Q: How does a binder cover a site where greasy strand side chains lie among acidic residues and exposed backbone groups? The target is YdiZ, an uncharacterized protein from Escherichia coli O157:H7, and the design is a 93-residue minibinder.

Target: MASGDLVRYVITVMLHEDTLTEINELNNYLTRDGFLLTMTDDEGNIHELGTNTFGLISTQSEEEIRELVSGLTQSATGKDPEITITTWEEWNSNRK

Starting binder: SKAQARAAIEELKELMRKAVAKRRAEGSASPEEMRLARRYALLSLNQIRRLARDAGFSEDETRDAIREFKEIVIELFAILGDDEFIRLIRRLQ

Computed backbone of the complex, before any changes:
Amino acid sequence: MASGDLVRYVITVMLHEDTLTEINELNNYLTRDGFLLTMTDDEGNIHELGTNTFGLISTQSEEEIRELVSGLTQSATGKDPEITITTWEEWNSNRK
Amino acid sequence: SKAQARAAIEELKELMRKAVAKRRAEGSASPEEMRLARRYALLSLNQIRRLARDAGFSEDETRDAIREFKEIVIELFAILGDDEFIRLIRRLQ
């Protein structure tokens, strides 16, 4: 049931043939809107999420987040992104 | 809703408290760990502001949430010995 459960999202934005300028603009737009570039694990270690990868702690649905990130990316770069959304738990378990 | 926003803010606070506990146990951090901690603190404040704004928090409610989070950040950076960053955090809205 999509009742607005709190989720620690990790979002990866895939741009075709992106430049350093586009990567920087994406970071600026998303961080200004409150997205994170790091996540803290349960042991208190702070992890960098990586290029074009962002964190968001939210009760919004995956669909709502996809729409938000798509709009911000279009504003930052003029491009339509491919967006992958997962949870911190899944992301962290798959890092290695 | 305000309850959902408060839950998200409490999660951000709990994650910062875990970082404090880690530094209390180990005492020191590498330059890279310090950089990540500063970035996480600043971006978490931005997320709190967004959550509060979107949920319609009053000015007082927003100020209290920010103050509470800042107190945890200041605790962390007191352990790490970054007085300059503490001064920056104290000045932020």

A: It starts with two helices against the site. Helix 1 touches target Leu6, Arg8 and Ile57, while helix 2 runs from target Glu48 past Leu37 to Asp33. The structures and binding effects here are all computed, so they are plausible estimates and not measurements.

Q: Take each variant against the parent sequence, the best design so far. What is the verdict on Q4K: tighter, looser or the same?

A: About the same, by prediction, so it is not kept. Lysine at this helix 1 position rests on target Thr59 just as glutamine does.

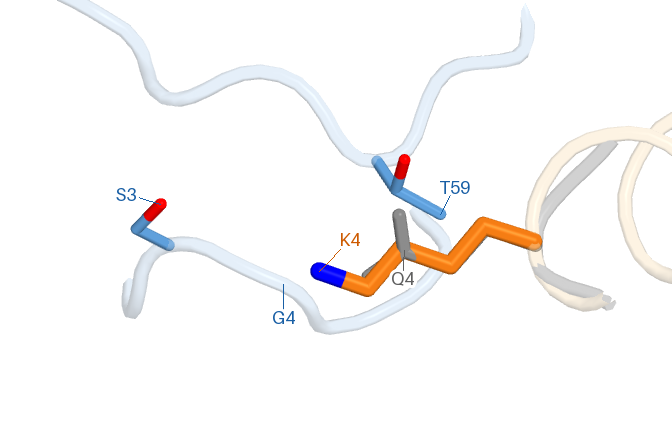
Q4K near target Ser3, Gly4 and Thr59, with the old side chain gray, the new one orange and target residues blue. Dashes in these pictures mark polar contacts in a single prediction; a bond that most other predictions lack is treated as absent in the text.

Q: Is A19Q neutral as far as binding goes?

A: Yes, it is predicted to be neutral, and alanine stays. Ala19 in helix 1 only grazes target Gly44 and Ile46. Glutamine reaches target Ile46 and hydrogen bonds to target Thr40, but binder Tyr40 loses its own contact with Ile46, so the changes may cancel.

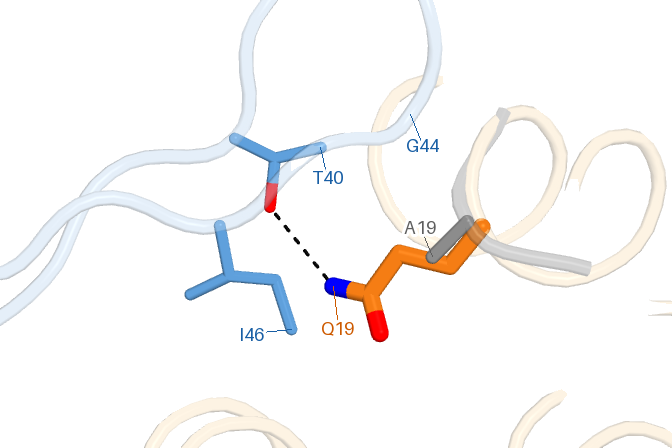
A19Q with target Thr40, Gly44 and Ile46.

Q: Would the R35Y variant lose its grip?

A: No, its modelled grip is about the same, and the parent sequence stands. Arg35 in helix 2 forms a salt bridge with target Glu48, whereas tyrosine finds no lasting partner. That bridge seems dispensable, though a new one between binder Glu11 and target Arg8 may compensate.

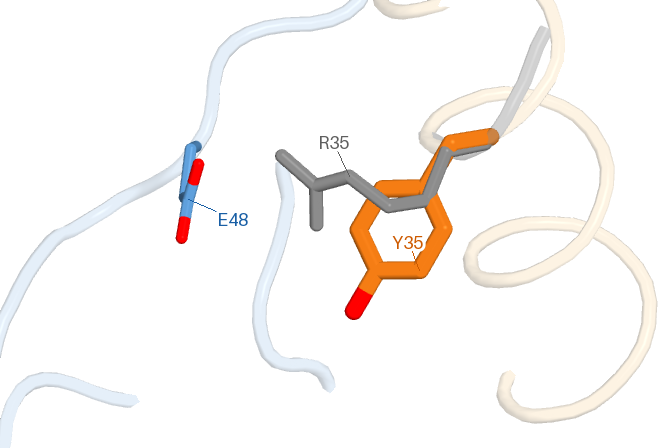
R35Y with target Glu48.

Q: Is binding diminished with L43W and S44F together?

A: Yes, predicted binding falls sharply, and both are dropped. In helix 2, Leu43 nestles against target Thr31, Leu36 and Leu37, while Ser44 skims target Leu36. The variant has no reliable placement on the target. The aromatic rings may be too bulky here, but neither can be blamed alone.

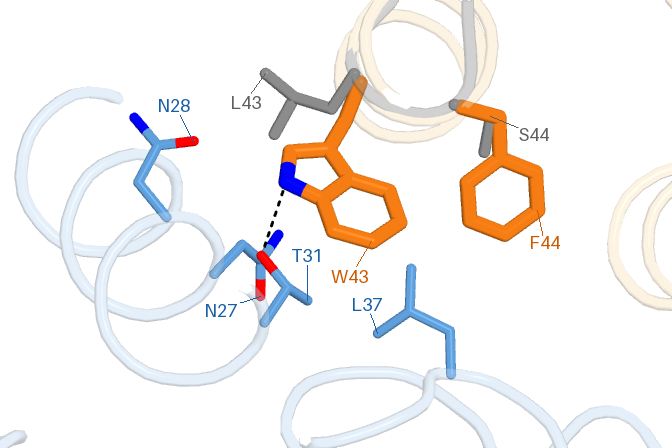
L43W and S44F, with the old binder laid onto the new pose, near target Asn27, Asn28, Thr31 and Leu37.

Q: Would L15P with Y40A disrupt binding?

A: Yes, severe disruption is predicted, so neither is kept. Binder Leu15 lies against target Arg8 and Thr40, and proline retains only Thr40. Binder Tyr40 covers target Thr40 and Ile46, while alanine hardly reaches the surface. Lost packing and proline's tendency to break helices could both contribute.

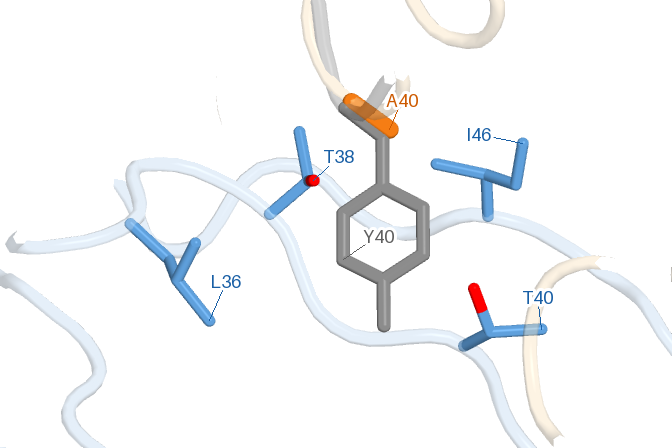
Y40A with target Leu36, Thr38, Thr40 and Ile46.

Q: Tighter, looser or the same for L15V with L36I?

A: Far looser in the prediction, and the pair is discarded. Binder Leu15 normally meets target Arg8 and Thr40, and binder Leu36 meets target Ile46 and Glu48. Valine and isoleucine branch near the backbone and suit helices less well, which may matter, but the variant's pose is too uncertain for contacts to explain the loss.

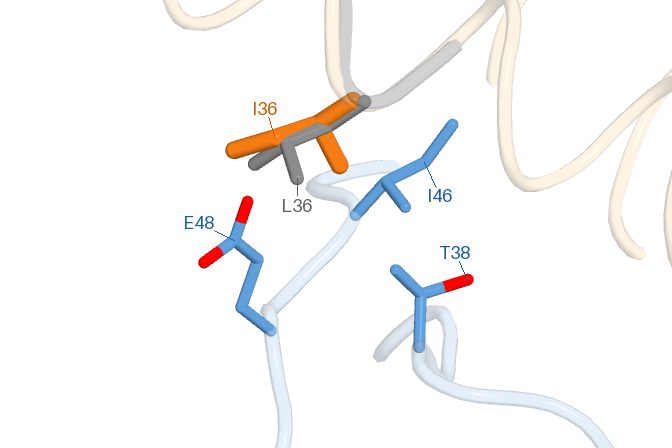
L36I with target Thr38, Ile46 and Glu48.

Q: Is A8K with Q47Y a neutral change?

A: No, it is computed to be highly detrimental and is rejected. Ala8 in helix 1 sits against target Ile57, and Gln47 in helix 2 hydrogen bonds to the backbone of target Gly34 and Ile57. With the larger residues, no dependable arrangement emerges. Either could be crowding this spot.

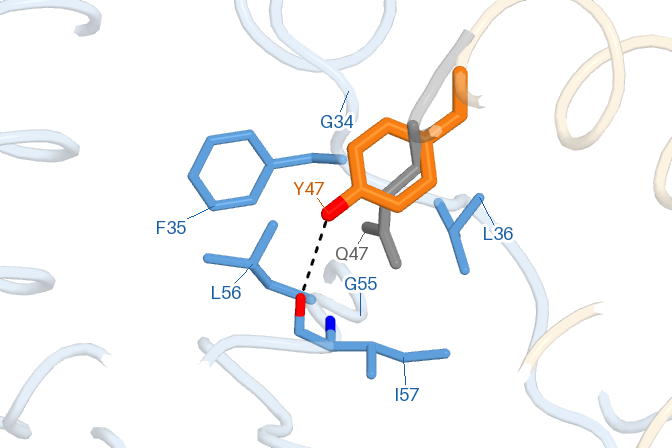
Q47Y with target Gly34, Leu36, Leu56 and Ile57.

Q: If L36S were made, would the binder's grip loosen?

A: No, its predicted grip tightens slightly, and L36S enters the parent sequence. Serine gives up leucine's packing on target Ile46 but hydrogen bonds to target Glu48. Binder Glu32 also no longer sits close to that like-charged residue. A friendlier setting for the target's carboxylate may account for the small gain.

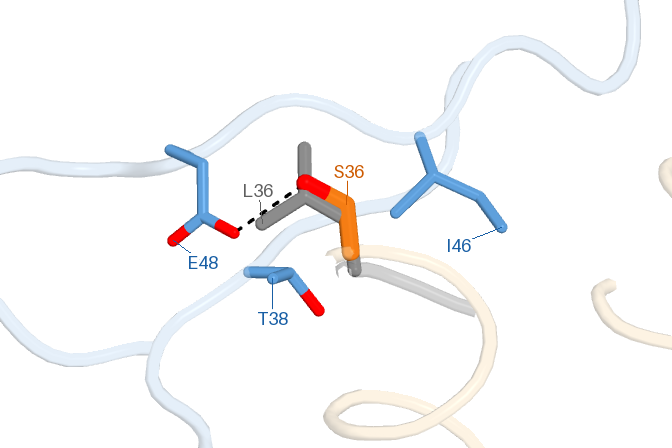
L36S with target Thr38, Ile46 and Glu48.

Q: Is binding diminished in the variant with A7E and R23Y?

A: No, the model has it slightly enhanced, and both carry forward. In helix 1, Glu7 leans on target Leu6, which alanine only brushes, while position 23 makes no consistent contact before or after. Binder Arg50 also gains hydrogen bonds to target Gln60 and the Asp33 backbone. The mutations arrive together, so neither gets sole credit.

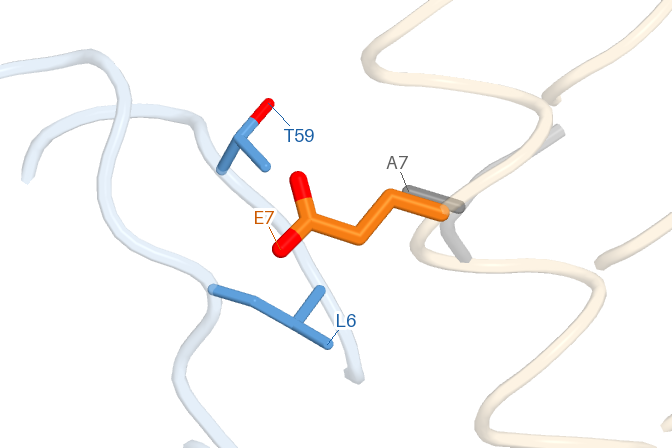
A7E with target Leu6 and Thr59.

Q: Would Q47M disrupt binding?

A: No, predicted binding looks undisturbed, and glutamine stays. Methionine keeps contact with target Gly34 and adds target Leu36 and Leu56, but gives up the hydrogen bond to the target's Ile57 backbone. Binder Arg50 also trades its new hydrogen bonds for contact with target Arg32. Extra packing may roughly repay the polar losses.

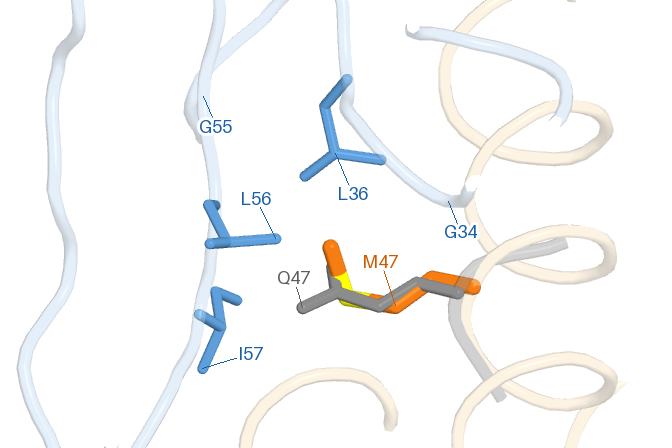
Q47M with target Gly34, Leu36, Leu56 and Ile57.

Q: What is the verdict on Q47R?

A: Tighter, as modelled, and it joins the parent sequence. Arginine preserves glutamine's contact with target Gly34 and its bond to the target's Ile57 backbone, while adding packing on target Leu56. A long, flexible chain with a hydrogen-bonding tip seems to do both jobs, even though binder Arg50 loses its bonds to target Gln60 and the Asp33 backbone.

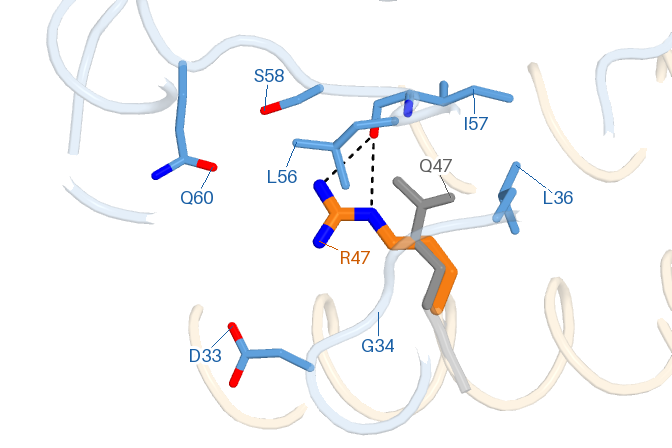
Q47R with target Asp33, Gly34, Leu56 and Ile57.

Q: Is S36L with L88R neutral for binding?

A: Yes, the prediction is about neutral, and the pair is not adopted. Restored binder Leu36 packs against target Ile46 and Glu48 in place of serine's hydrogen bond, and binder Arg35 pairs with Glu48, but binder Tyr40 loses its packing. Position 88 in helix 4 has no stable target contact either way. Any advantage of serine at binder position 36 therefore looks small or dependent on context.

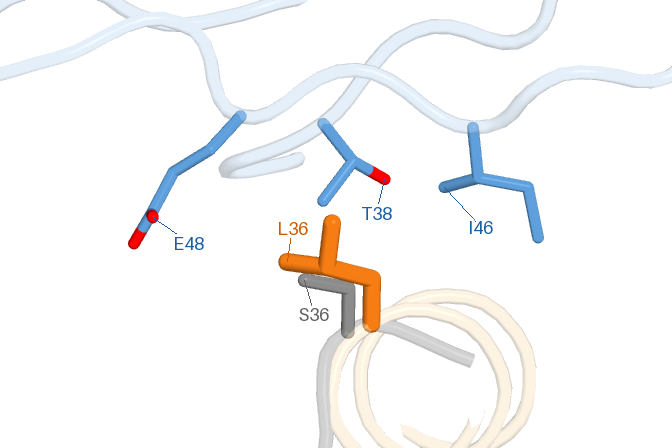
S36L with target Thr38, Ile46 and Glu48.

Q: Would a variant with S36K and S44W lose its grip?

A: Yes, its grip is expected to loosen greatly, so the parent sequence stands. Binder Ser36 bonds to target Glu48, and binder Ser44 just reaches target Leu36, but the variant cannot be placed with confidence. Both variants with an aromatic at binder position 44 fare badly, suggesting limited room, although neither isolates that mutation.

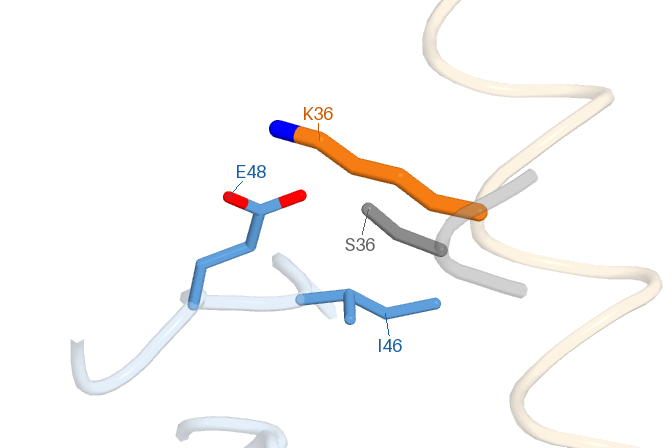
S36K with target Ile46 and Glu48.

Q: Do E7W and N46Y together diminish binding?

A: No, computed binding is about level, and neither is kept. Binder Trp7 spreads beyond target Leu6 onto Asp5 and Thr59. Binder Tyr46, however, loses asparagine's hydrogen bonds to the backbone of target Thr31 and Arg32, and binder Tyr40 loses its packing. A gain on helix 1 may offset losses on helix 2.

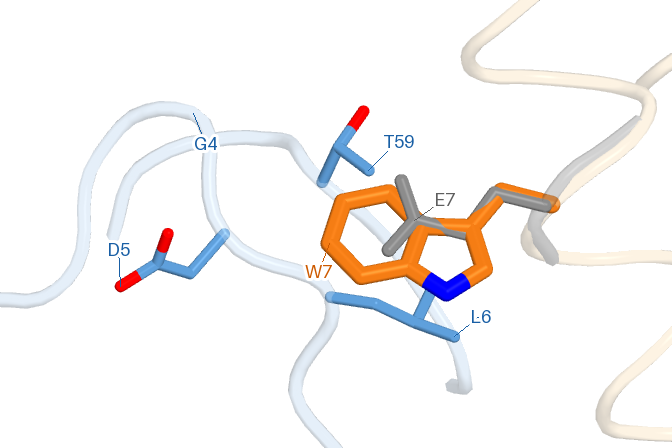
E7W with target Gly4, Asp5, Leu6 and Thr59.

Q: Would R47W disrupt binding?

A: Yes, predicted binding is badly disrupted, and arginine stays. Tryptophan touches target Gly34 and bonds to its backbone, but loses the packing on target Leu56 and the bond to target Ile57. Helix 1 also loses contacts with target Leu6 and Thr59 and its salt bridge to target Arg8, suggesting that the rigid ring shifts how the binder sits.

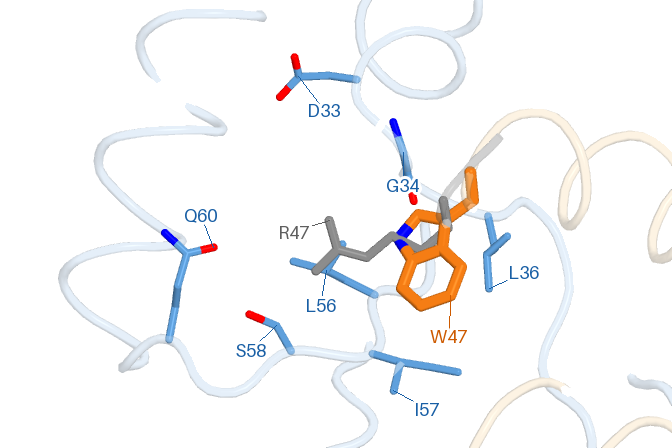
R47W with target Gly34, Leu56, Ile57 and Gln60.

Q: Which design comes out best overall?

A: The one carrying A7E, R23Y, L36S and Q47R. It is predicted to bind far better than the starting design, and its interface is modelled with confidence.

Final binder: SKAQAREAIEELKELMRKAVAKYRAEGSASPEEMRSARRYALLSLNRIRRLARDAGFSEDETRDAIREFKEIVIELFAILGDDEFIRLIRRLQ

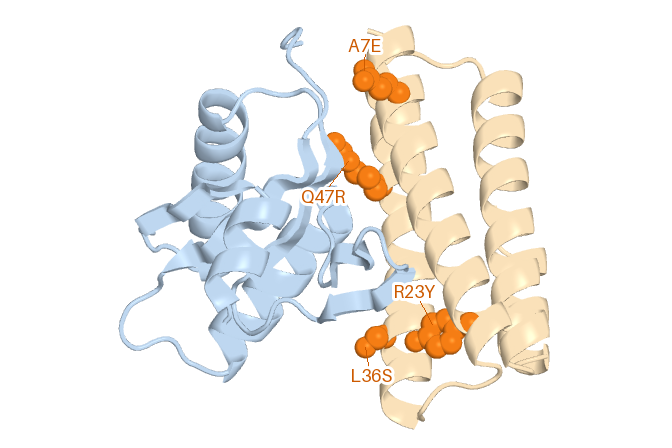
The final complex, with the target pale blue, the binder pale orange and side chains that differ from the start as orange spheres.

Q: So what does this target want from a binder?

A: The predictions favor a nonpolar middle, with binder Leu12 on target Ile57, binder Leu15 on target Thr40, binder Tyr40 over target Thr40 and Ile46, and binder Leu43 against target Leu36 and Leu37. Complementary charges surround it: binder Glu11, Lys18, Arg39 and Arg50 pair with target Arg8, Asp42, Glu48 and Asp33, respectively.

They also favor hydrogen bond donors facing the target's exposed backbone, as at binder Asn46 and Arg47. Position 47 shows the clearest preference, for a long, flexible side chain that both packs and donates. Serine at binder position 36 is at most mildly preferred. The predictions argue against tryptophan at binder position 47 and, less certainly because the mutations come in pairs, against aromatic bulk at 43 and 44, proline or valine at 15, and removing the ring at 40.